# Recognition of a DUF982 protein by an antibody Fv

The target is a DUF982 domain-containing protein from the Rhizobium/Agrobacterium group, and the sequence shown may be just one domain of it.

Target sequence: MTTSELKVAVRPLHVEIDGVGRYRQVFSVDDLAALLLGGGWPQSAKADPAFHRALATSLDAMELYIDPETAREAFVRAAHAAGMHVLPDDMAEMRKAG

Starting Fv: VH: QVQLQETGGGLVQPGGSMKISCVTSGFEFDLSAMSWVRQSPGKGLEWVAEIKNKYFGATTYYAPSVKGRFTVSRDDSQNMVYLQMNNLRAEDTGIYYCAQTAFFLGPLKYWGQGTTVTVSS VL: DIVLTQTPLTLPVSPGQRATISCRASQSLYDDDFNRLNWYQQKPGQPPKLLVHAASNLQSGVPARFSGSGSGTDFTLTIHPVEPEDFATYYCQQSASYPRTFGGGTKLEIK

The predicted pose of the binder on its target:
Amino acid sequence: MTTSELKVAVRPLHVEIDGVGRYRQVFSVDDLAALLLGGGWPQSAKADPAFHRALATSLDAMELYIDPETAREAFVRAAHAAGMHVLPDDMAEMRKAG
Amino acid sequence: QVQLQETGGGLVQPGGSMKISCVTSGFEFDLSAMSWVRQSPGKGLEWVAEIKNKYFGATTYYAPSVKGRFTVSRDDSQNMVYLQMNNLRAEDTGIYYCAQTAFFLGPLKYWGQGTTVTVSS
Amino acid sequence: DIVLTQTPLTLPVSPGQRATISCRASQSLYDDDFNRLNWYQQKPGQPPKLLVHAASNLQSGVPARFSGSGSGTDFTLTIHPVEPEDFATYYCQQSASYPRTFGGGTKLEIK
């Protein structure tokens, strides 16, 4: 991208990536890509097909090839495969367990 | 400003070797997949090779017509992609473009101006 | 390899008219919820320019007179109305499988 910051908005979420019960807020597909590529994403989870799909769709969504909701859905699946909860997506299931 | 520039083309004899390069700027090269596409006189476009980014293992893919003879590679510190062409044949003659490739859907968004490779005795 | 057959090879049209270019794939390009067929325009001495991705998604900056449609194996690029700057060669390209392949091209010519 150029020097001007252009972010593609995504329906907001909080992902449990900063420790048990500790969530980070996401507002854009750029944020999704940053979390997937960052040091906080479990290394063992980076071999999972869900991780690769989330990264590929996030990168394409940044270029407006794919609807941001598609990248968001793939990200949620990758987070679940890595053992992380996502809010608000997991609220109903977490209440049932609790 | 996105820029891609191929260099290194020229005349080479059949059976010879040549390495062409593409220098890029203005996009996140280290996050990008890159392709080589060629166009021969009187023929259309032919996809030749692709290389993924390091997060996808820098995995390479080749057209059957060049597999085993051509090697695509990248240097993320220099924002460069390369195509090593060995055992060249007359049918490899053409204009060679580098292009940025989308990961999931696969279109070729940013293209260079091309470099001409001529294989002739 | 997926073969893409474009018709016609040459399409003479007058400015203001509708141009319809067909691309037929030897197997379905529908994969993982997308029709993986892209369209490019190429003018002499220039690289191809991406016009449409995923069958129907118009690239930013491409005029609305361009549209893509189709699914599975049958795809169409439509230009309406044709403008003088649209006379060029058009290529379809599939990204559903490796190797990626292009159609043979359709040359849009002034009638």
């Amino acid at each position: 991208m150029t020097t001007s910051e252009l972010k593609v908005a995504v329906r907001p979420l909080h992902v449990e990536i900063d420790g048990v019960g500790r969530y980070r807020q996401v507002f854009s597909v750029d944020d999704l890509a940053a979390l997937l590529l960052g040091g906080g994403w479990p290394q063992s989870a980076k071999a999972d097909p869900a991780f690769h799909r989330a990264l590929a769709t996030s990168l394409d969504a940044m270029e407006l090839y794919i609807d941001p909701e598609t990248a968001r859905e793939a990200f949620v699946r990758a987070a679940h495969a890595a053992g992380m909860h996502v809010l608000p997506d997991d609220m109903a299931e977490m209440r049932k367990a609790g | 400003q996105v820029q891609l520039q191929e260099t290194g083309g020229g005349l080479v004899q059949p059976g010879g070797s040549m390495k062409i390069s593409c220098v890029t700027s203005g996009f996140e090269f280290d996050l990008s997949a890159m392709s080589w596409v060629r166009q021969s006189p009187g023929k259309g476009l032919e996809w030749v090779a692709e290389i993924k980014n390091k997060y996808f293992g820098a995995t390479t893919y080749y057209a059957p017509s060049v597999k085993g003879r051509f090697t695509v590679s990248r240097d993320d510190s220099q924002n460069m992609v390369y195509l090593q062409m060995n055992n060249l044949r007359a049918e490899d003659t053409g204009i060679y473009y580098c292009a940025q490739t989308a990961f999931f859907l696969g279109p070729l968004k940013y293209w260079g101006q091309g470099t001409t490779v001529t294989v002739s005795s | 390899d997926i073969v893409l057959t474009q018709t016609p090879l040459t399409l003479p049209v007058s400015p203001g008219q509708r141009a319809t270019i067909s691309c037929r794939a030897s197997q379905s390009l529908y994969d993982d919820d997308f029709n993986r067929l892209n369209w490019y325009q190429q003018k002499p001495g220039q690289p191809p320019k991406l016009l449409v991705h995923a069958a129907s998604n118009l690239q930013s900056g491409v005029p609305a007179r361009f549209s893509g449609s189709g699914s599975g194996t049958d795809f169409t690029l439509t230009i309406h109305p044709v403008e003088p700057e649209d006379f060029a060669t058009y290529y379809c390209q599939q990204s559903a499988s490796y190797p990626r392949t292009f159609g043979g091209g359709t040359k849009l010519e002034i009638k």

The site combines a helical surface, comprising L37, residues between H52 and E63, and T70, with a loop bearing Y65 and I66. Binder residues take the prefix H: or L: for the heavy or light chain and are numbered sequentially along each; target residues have no prefix. All structures and outcomes here are computed, and none is measured. Each trial makes one replacement in the baseline, the best design so far.

## Trial 1: H:F103N

In CDR-H3, H:F103 rests on A56 and L59 while its backbone hydrogen-bonds to D60. Asparagine brings a predicted gain and enters the baseline. It keeps all these contacts, and L:D32 now packs against R53. A smaller, polar side chain may fit this spot more comfortably.

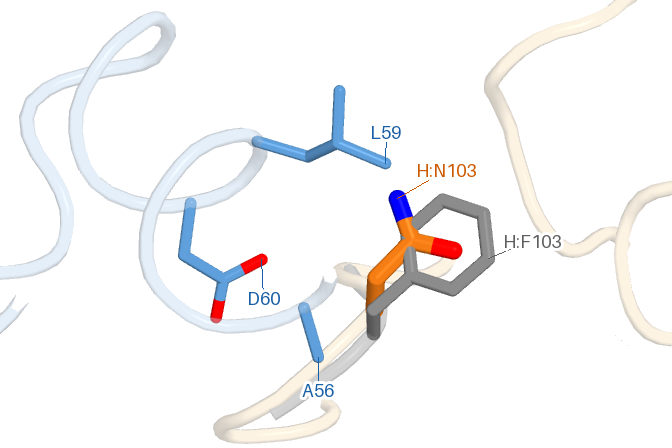
H:F103N beside A56, L59 and D60, with the old side chain gray, the new one orange and target residues blue. In every panel, a dashed line is a polar contact in that particular model; the discussion ignores those that don't recur across predictions.

## Trial 2: H:K109N

H:K109, late in CDR-H3, lies against Y65. With asparagine, the modelled interface deteriorates sharply. No reliable pose emerges, suggesting that lysine's reach, its positive charge or both matter near Y65 and E63.

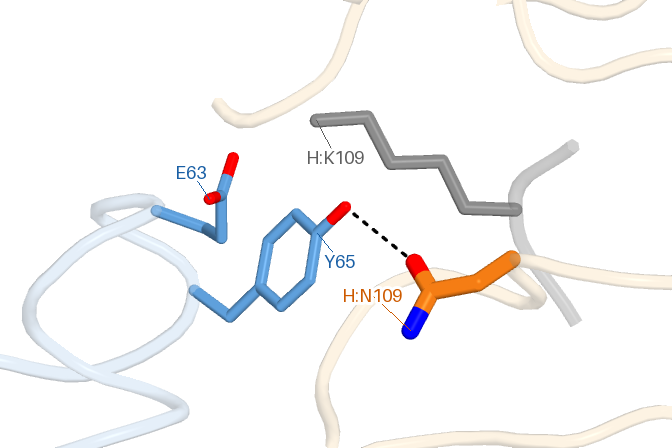
H:K109N with target residues E63 and Y65.

## Trial 3: H:E28K

H:E28 in CDR-H1 has no persistent contact with the target. Lysine is predicted to boost binding, so the baseline becomes H:F103N + H:E28K. The new residue makes no lasting contact either. The charge reversal might act at a distance, but the contacts do not explain the gain.

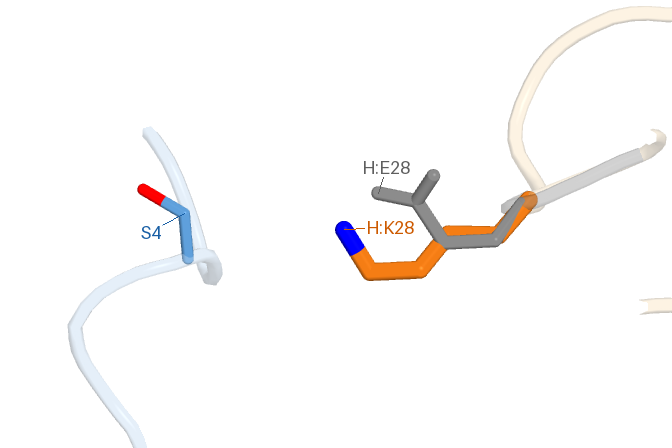
H:E28K with target residue S4.

## Trial 4: H:F104L

H:F104 in CDR-H3 covers R53, A56, T57 and D60, and its backbone bonds to D60. Leucine causes a large predicted loss. The backbone bond survives, but the side chain touches only A56 and I66, and the light chain loses packing on R53 and T70. Leucine probably cannot span the helix as the flat ring does.

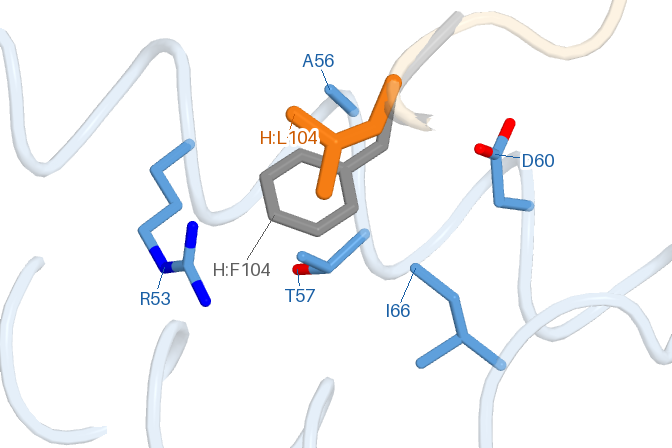
H:F104L among R53, A56, T57, D60 and I66.

## Trial 5: H:K109R

Arginine replaces the lysine that leans on Y65. The two designs are about level by the score, and the baseline keeps lysine. Arginine holds Y65 and adds a salt bridge to E63, to no evident benefit. Either long, positive side chain seems to serve.

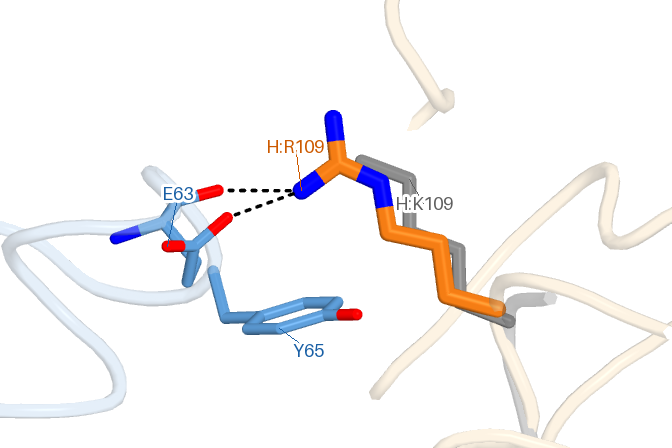
H:K109R near E63 and Y65.

## Trial 6: H:F104T

Threonine takes the place of the ring lying across R53, A56, T57 and D60. The result is far inferior by the score. Threonine adds a hydrogen bond to D60 but gives up R53 and T57, while H:N103 loses its packing and H:L105 its backbone bond. One polar contact apparently cannot compensate for a broad surface that also steadies its neighbors.

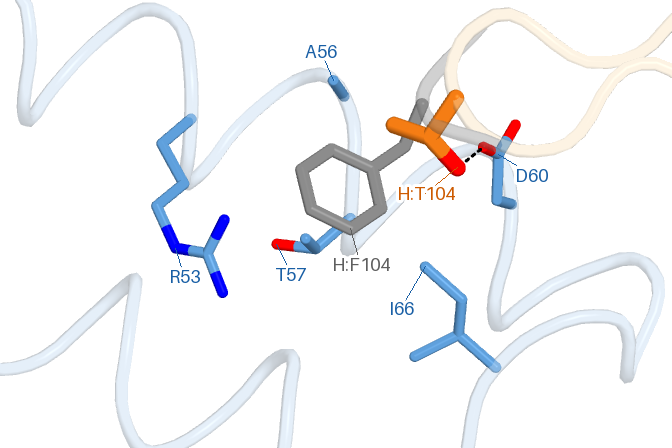
H:F104T alongside R53, A56, T57, D60 and I66.

## Trial 7: H:A102N

H:A102 in CDR-H3 sets its methyl group against Y65. Asparagine is predicted to diminish binding greatly. It still touches Y65, and new contacts link H:F104 to I66 and L:Q59 to Y65. These shifts hint that a larger residue disturbs a close fit.

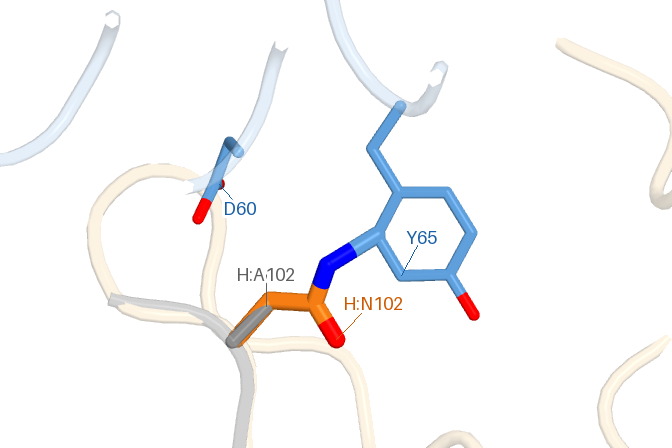
H:A102N with D60 and Y65.

## Trial 8: H:Y55F

H:Y55 in CDR-H2 packs against L37. Removing its hydroxyl leaves predicted binding essentially unchanged, and tyrosine stays. Phenylalanine meets L37 too, so the ring is probably the useful part.

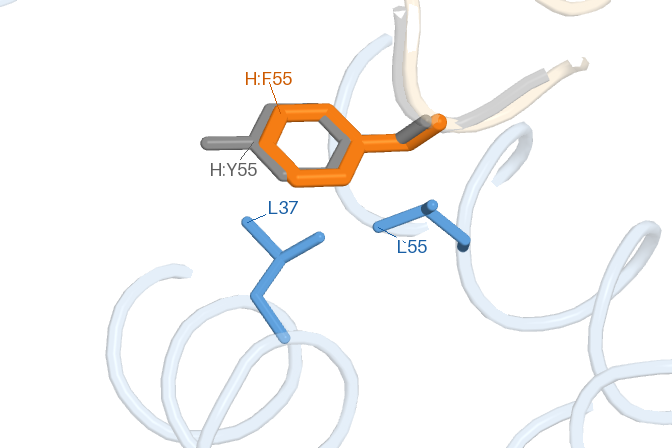
H:Y55F near L37 and L55.

## Trial 9: H:F104M

Flexible methionine replaces the phenylalanine spanning R53, A56, T57 and D60. The modelled interface deteriorates severely. Methionine reaches A56, T57 and I66 and keeps the backbone bond, but no longer packs on R53 or D60. Like leucine and threonine, it misses R53, which points to a need for the ring's shape beyond hydrophobicity alone.

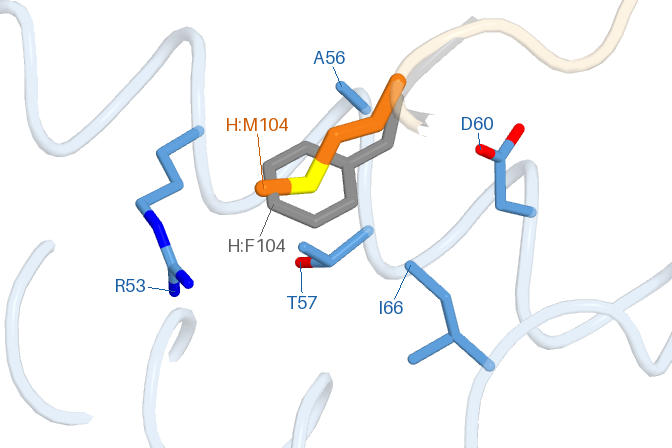
H:F104M amid R53, A56, T57, D60 and I66.

## Trial 10: H:L105H

H:L105 in CDR-H3 nestles against Y65 and I66 and makes a backbone hydrogen bond to D60. Histidine produces a large predicted loss. It holds no stable contact, and H:F104 trades packing on D60 for I66. A polar ring seems poorly matched to this hydrophobic patch.

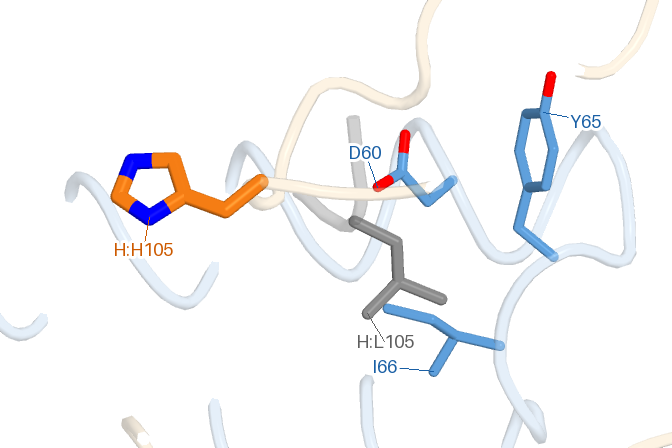
H:L105H with D60, Y65 and I66.

## Trial 11: H:A102V

Valine enlarges the alanine that touches Y65. This design is inferior by the score. Valine contacts both D60 and Y65, and some contacts form elsewhere, but H:N103 leaves L59 and L:D32 stops packing on R53. As with asparagine, added bulk probably displaces the loop, though the nonpolar residue costs less.

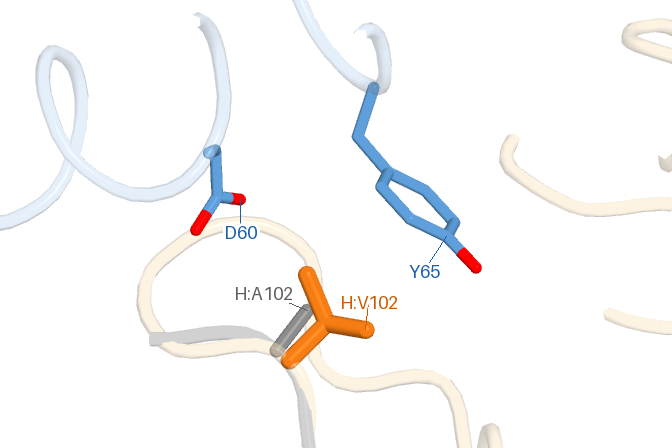
H:A102V beside D60 and Y65.

## Trial 12: L:F34M

L:F34 in CDR-L1 lies on I66 and T70. Methionine is predicted to diminish binding drastically. The complex cannot be placed with confidence, so the cause is uncertain, but a rigid ring may brace this side of the site better than a flexible chain.

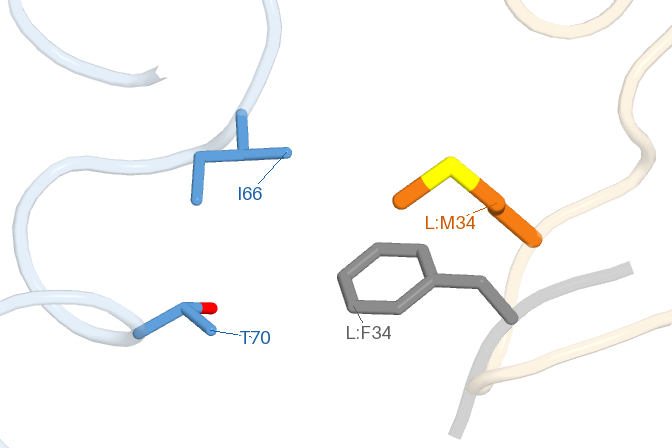
L:F34M with I66 and T70.

## Trial 13: H:Y55E

Glutamate replaces the tyrosine resting on L37. A predicted loss follows. The new side chain touches both L37 and L55, while L:D32 loses its packing on R53. A carboxylate likely suits these leucines less well than either aromatic ring.

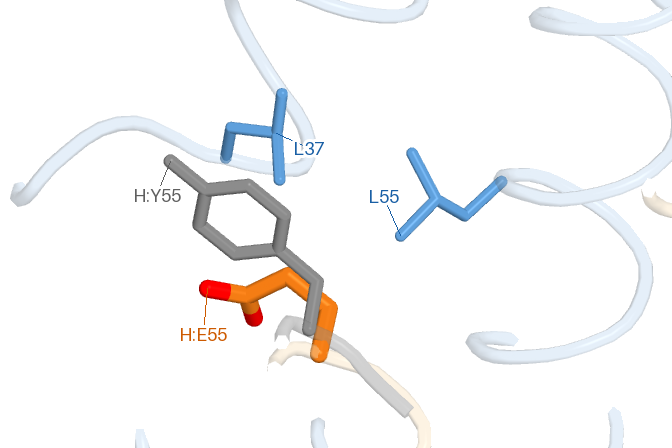
H:Y55E beside L37 and L55.

## Trial 14: H:L31I

H:L31 in CDR-H1 contacts L59 in the baseline. With its isomer isoleucine, the modelled interface deteriorates. The L59 contact persists, so the contacts offer no explanation; branching nearer the backbone may fit less well.

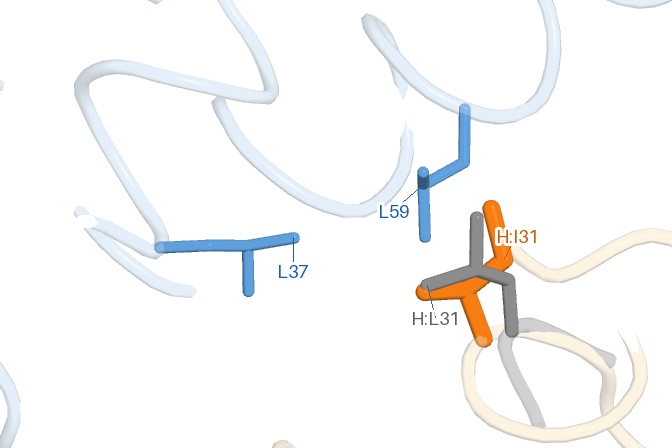
H:L31I with L37 and L59.

## Trial 15: H:Q100F

H:Q100, at the base of CDR-H3, only grazes Y65. Phenylalanine is far inferior by the score. It packs on Y65, but L:F34 loses T70. The bulky ring may gain its contact by shifting the target against the light chain.

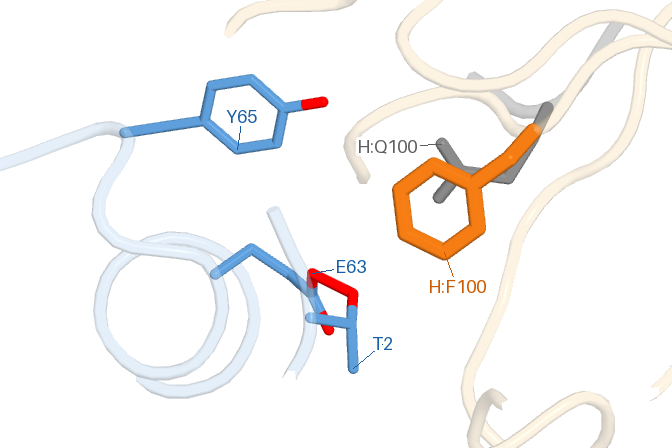
H:Q100F with T2, E63 and Y65.

## Trial 16: H:N103F

This replacement restores the starting phenylalanine where H:N103 meets A56 and L59 and bonds through its backbone to D60. The predicted loss is large. Those contacts all remain, and H:F104 additionally touches I66, so they reveal little about the cause. The preference for asparagine agrees with trial 1, now with H:K28 present.

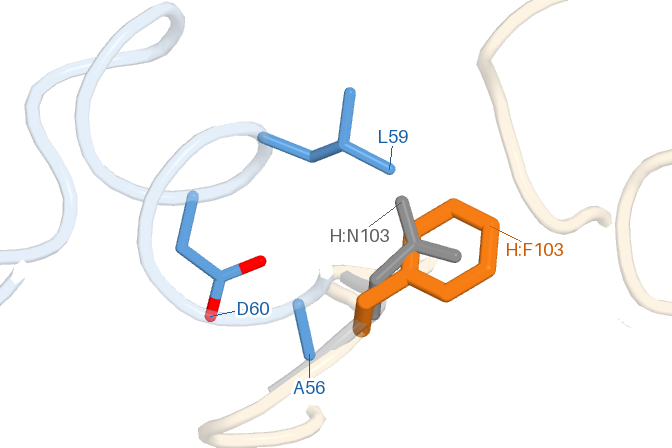
H:N103F beside A56, L59 and D60.

## Trial 17: H:L105D

Aspartate replaces the leucine that packs on Y65 and I66 and bonds to D60. It is predicted to diminish binding steeply. The residue loses all persistent contact and H:F104 no longer packs on D60, although H:N103 and L:D32 gain hydrogen bonds. As with histidine, losing the hydrophobic side chain is the likely cause, perhaps compounded by repulsion from D60.

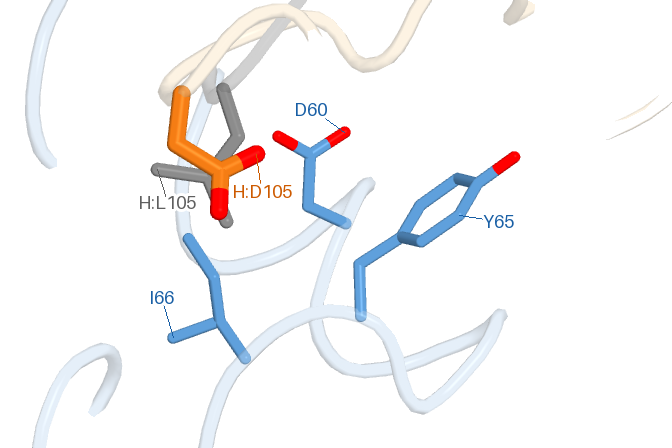
H:L105D near D60, Y65 and I66.

## The final design

The best design is H:E28K + H:F103N. It is far superior to the start by the score, and its interface is predicted with confidence.

Final Fv: VH: QVQLQETGGGLVQPGGSMKISCVTSGFKFDLSAMSWVRQSPGKGLEWVAEIKNKYFGATTYYAPSVKGRFTVSRDDSQNMVYLQMNNLRAEDTGIYYCAQTANFLGPLKYWGQGTTVTVSS VL: DIVLTQTPLTLPVSPGQRATISCRASQSLYDDDFNRLNWYQQKPGQPPKLLVHAASNLQSGVPARFSGSGSGTDFTLTIHPVEPEDFATYYCQQSASYPRTFGGGTKLEIK

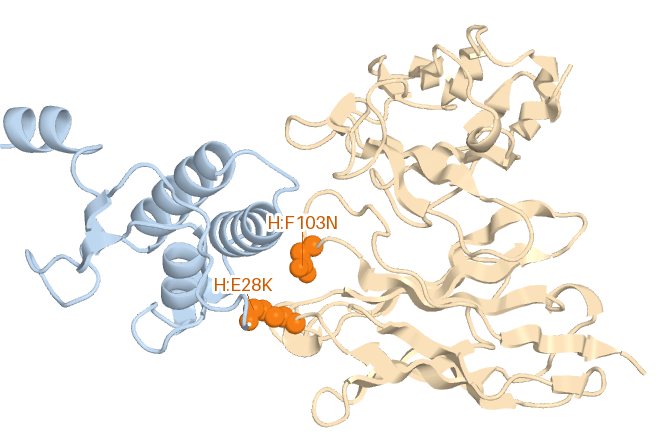
The final complex, with the target pale blue, the binder pale orange and side chains that differ from the start as orange spheres.

## What the target wants from a binder

The predictions favor a CDR-H3 whose backbone at H:103 to H:105 hydrogen-bonds to D60. Its side chains do best as asparagine at H:103, phenylalanine across the helix at H:104 and leucine against Y65 and I66 at H:105. Around Y65, they favor small alanine at H:102, glutamine over phenylalanine at H:100, and lysine or arginine at H:109.

On the flanks, the models prefer phenylalanine at L:34, an aromatic ring at H:55, leucine at H:31 and, for unclear reasons, lysine over glutamate at H:28. H:F56, H:P107, L:D32 and L:H53 also contact the target but remain untested.

The changes to avoid, on these predictions, are removing the rings at H:104 and L:34, crowding Y65, shortening H:109 to a neutral residue, and putting polar groups at H:105 or an acid at H:55. An added contact is no assurance of a predicted gain, especially when existing packing is lost.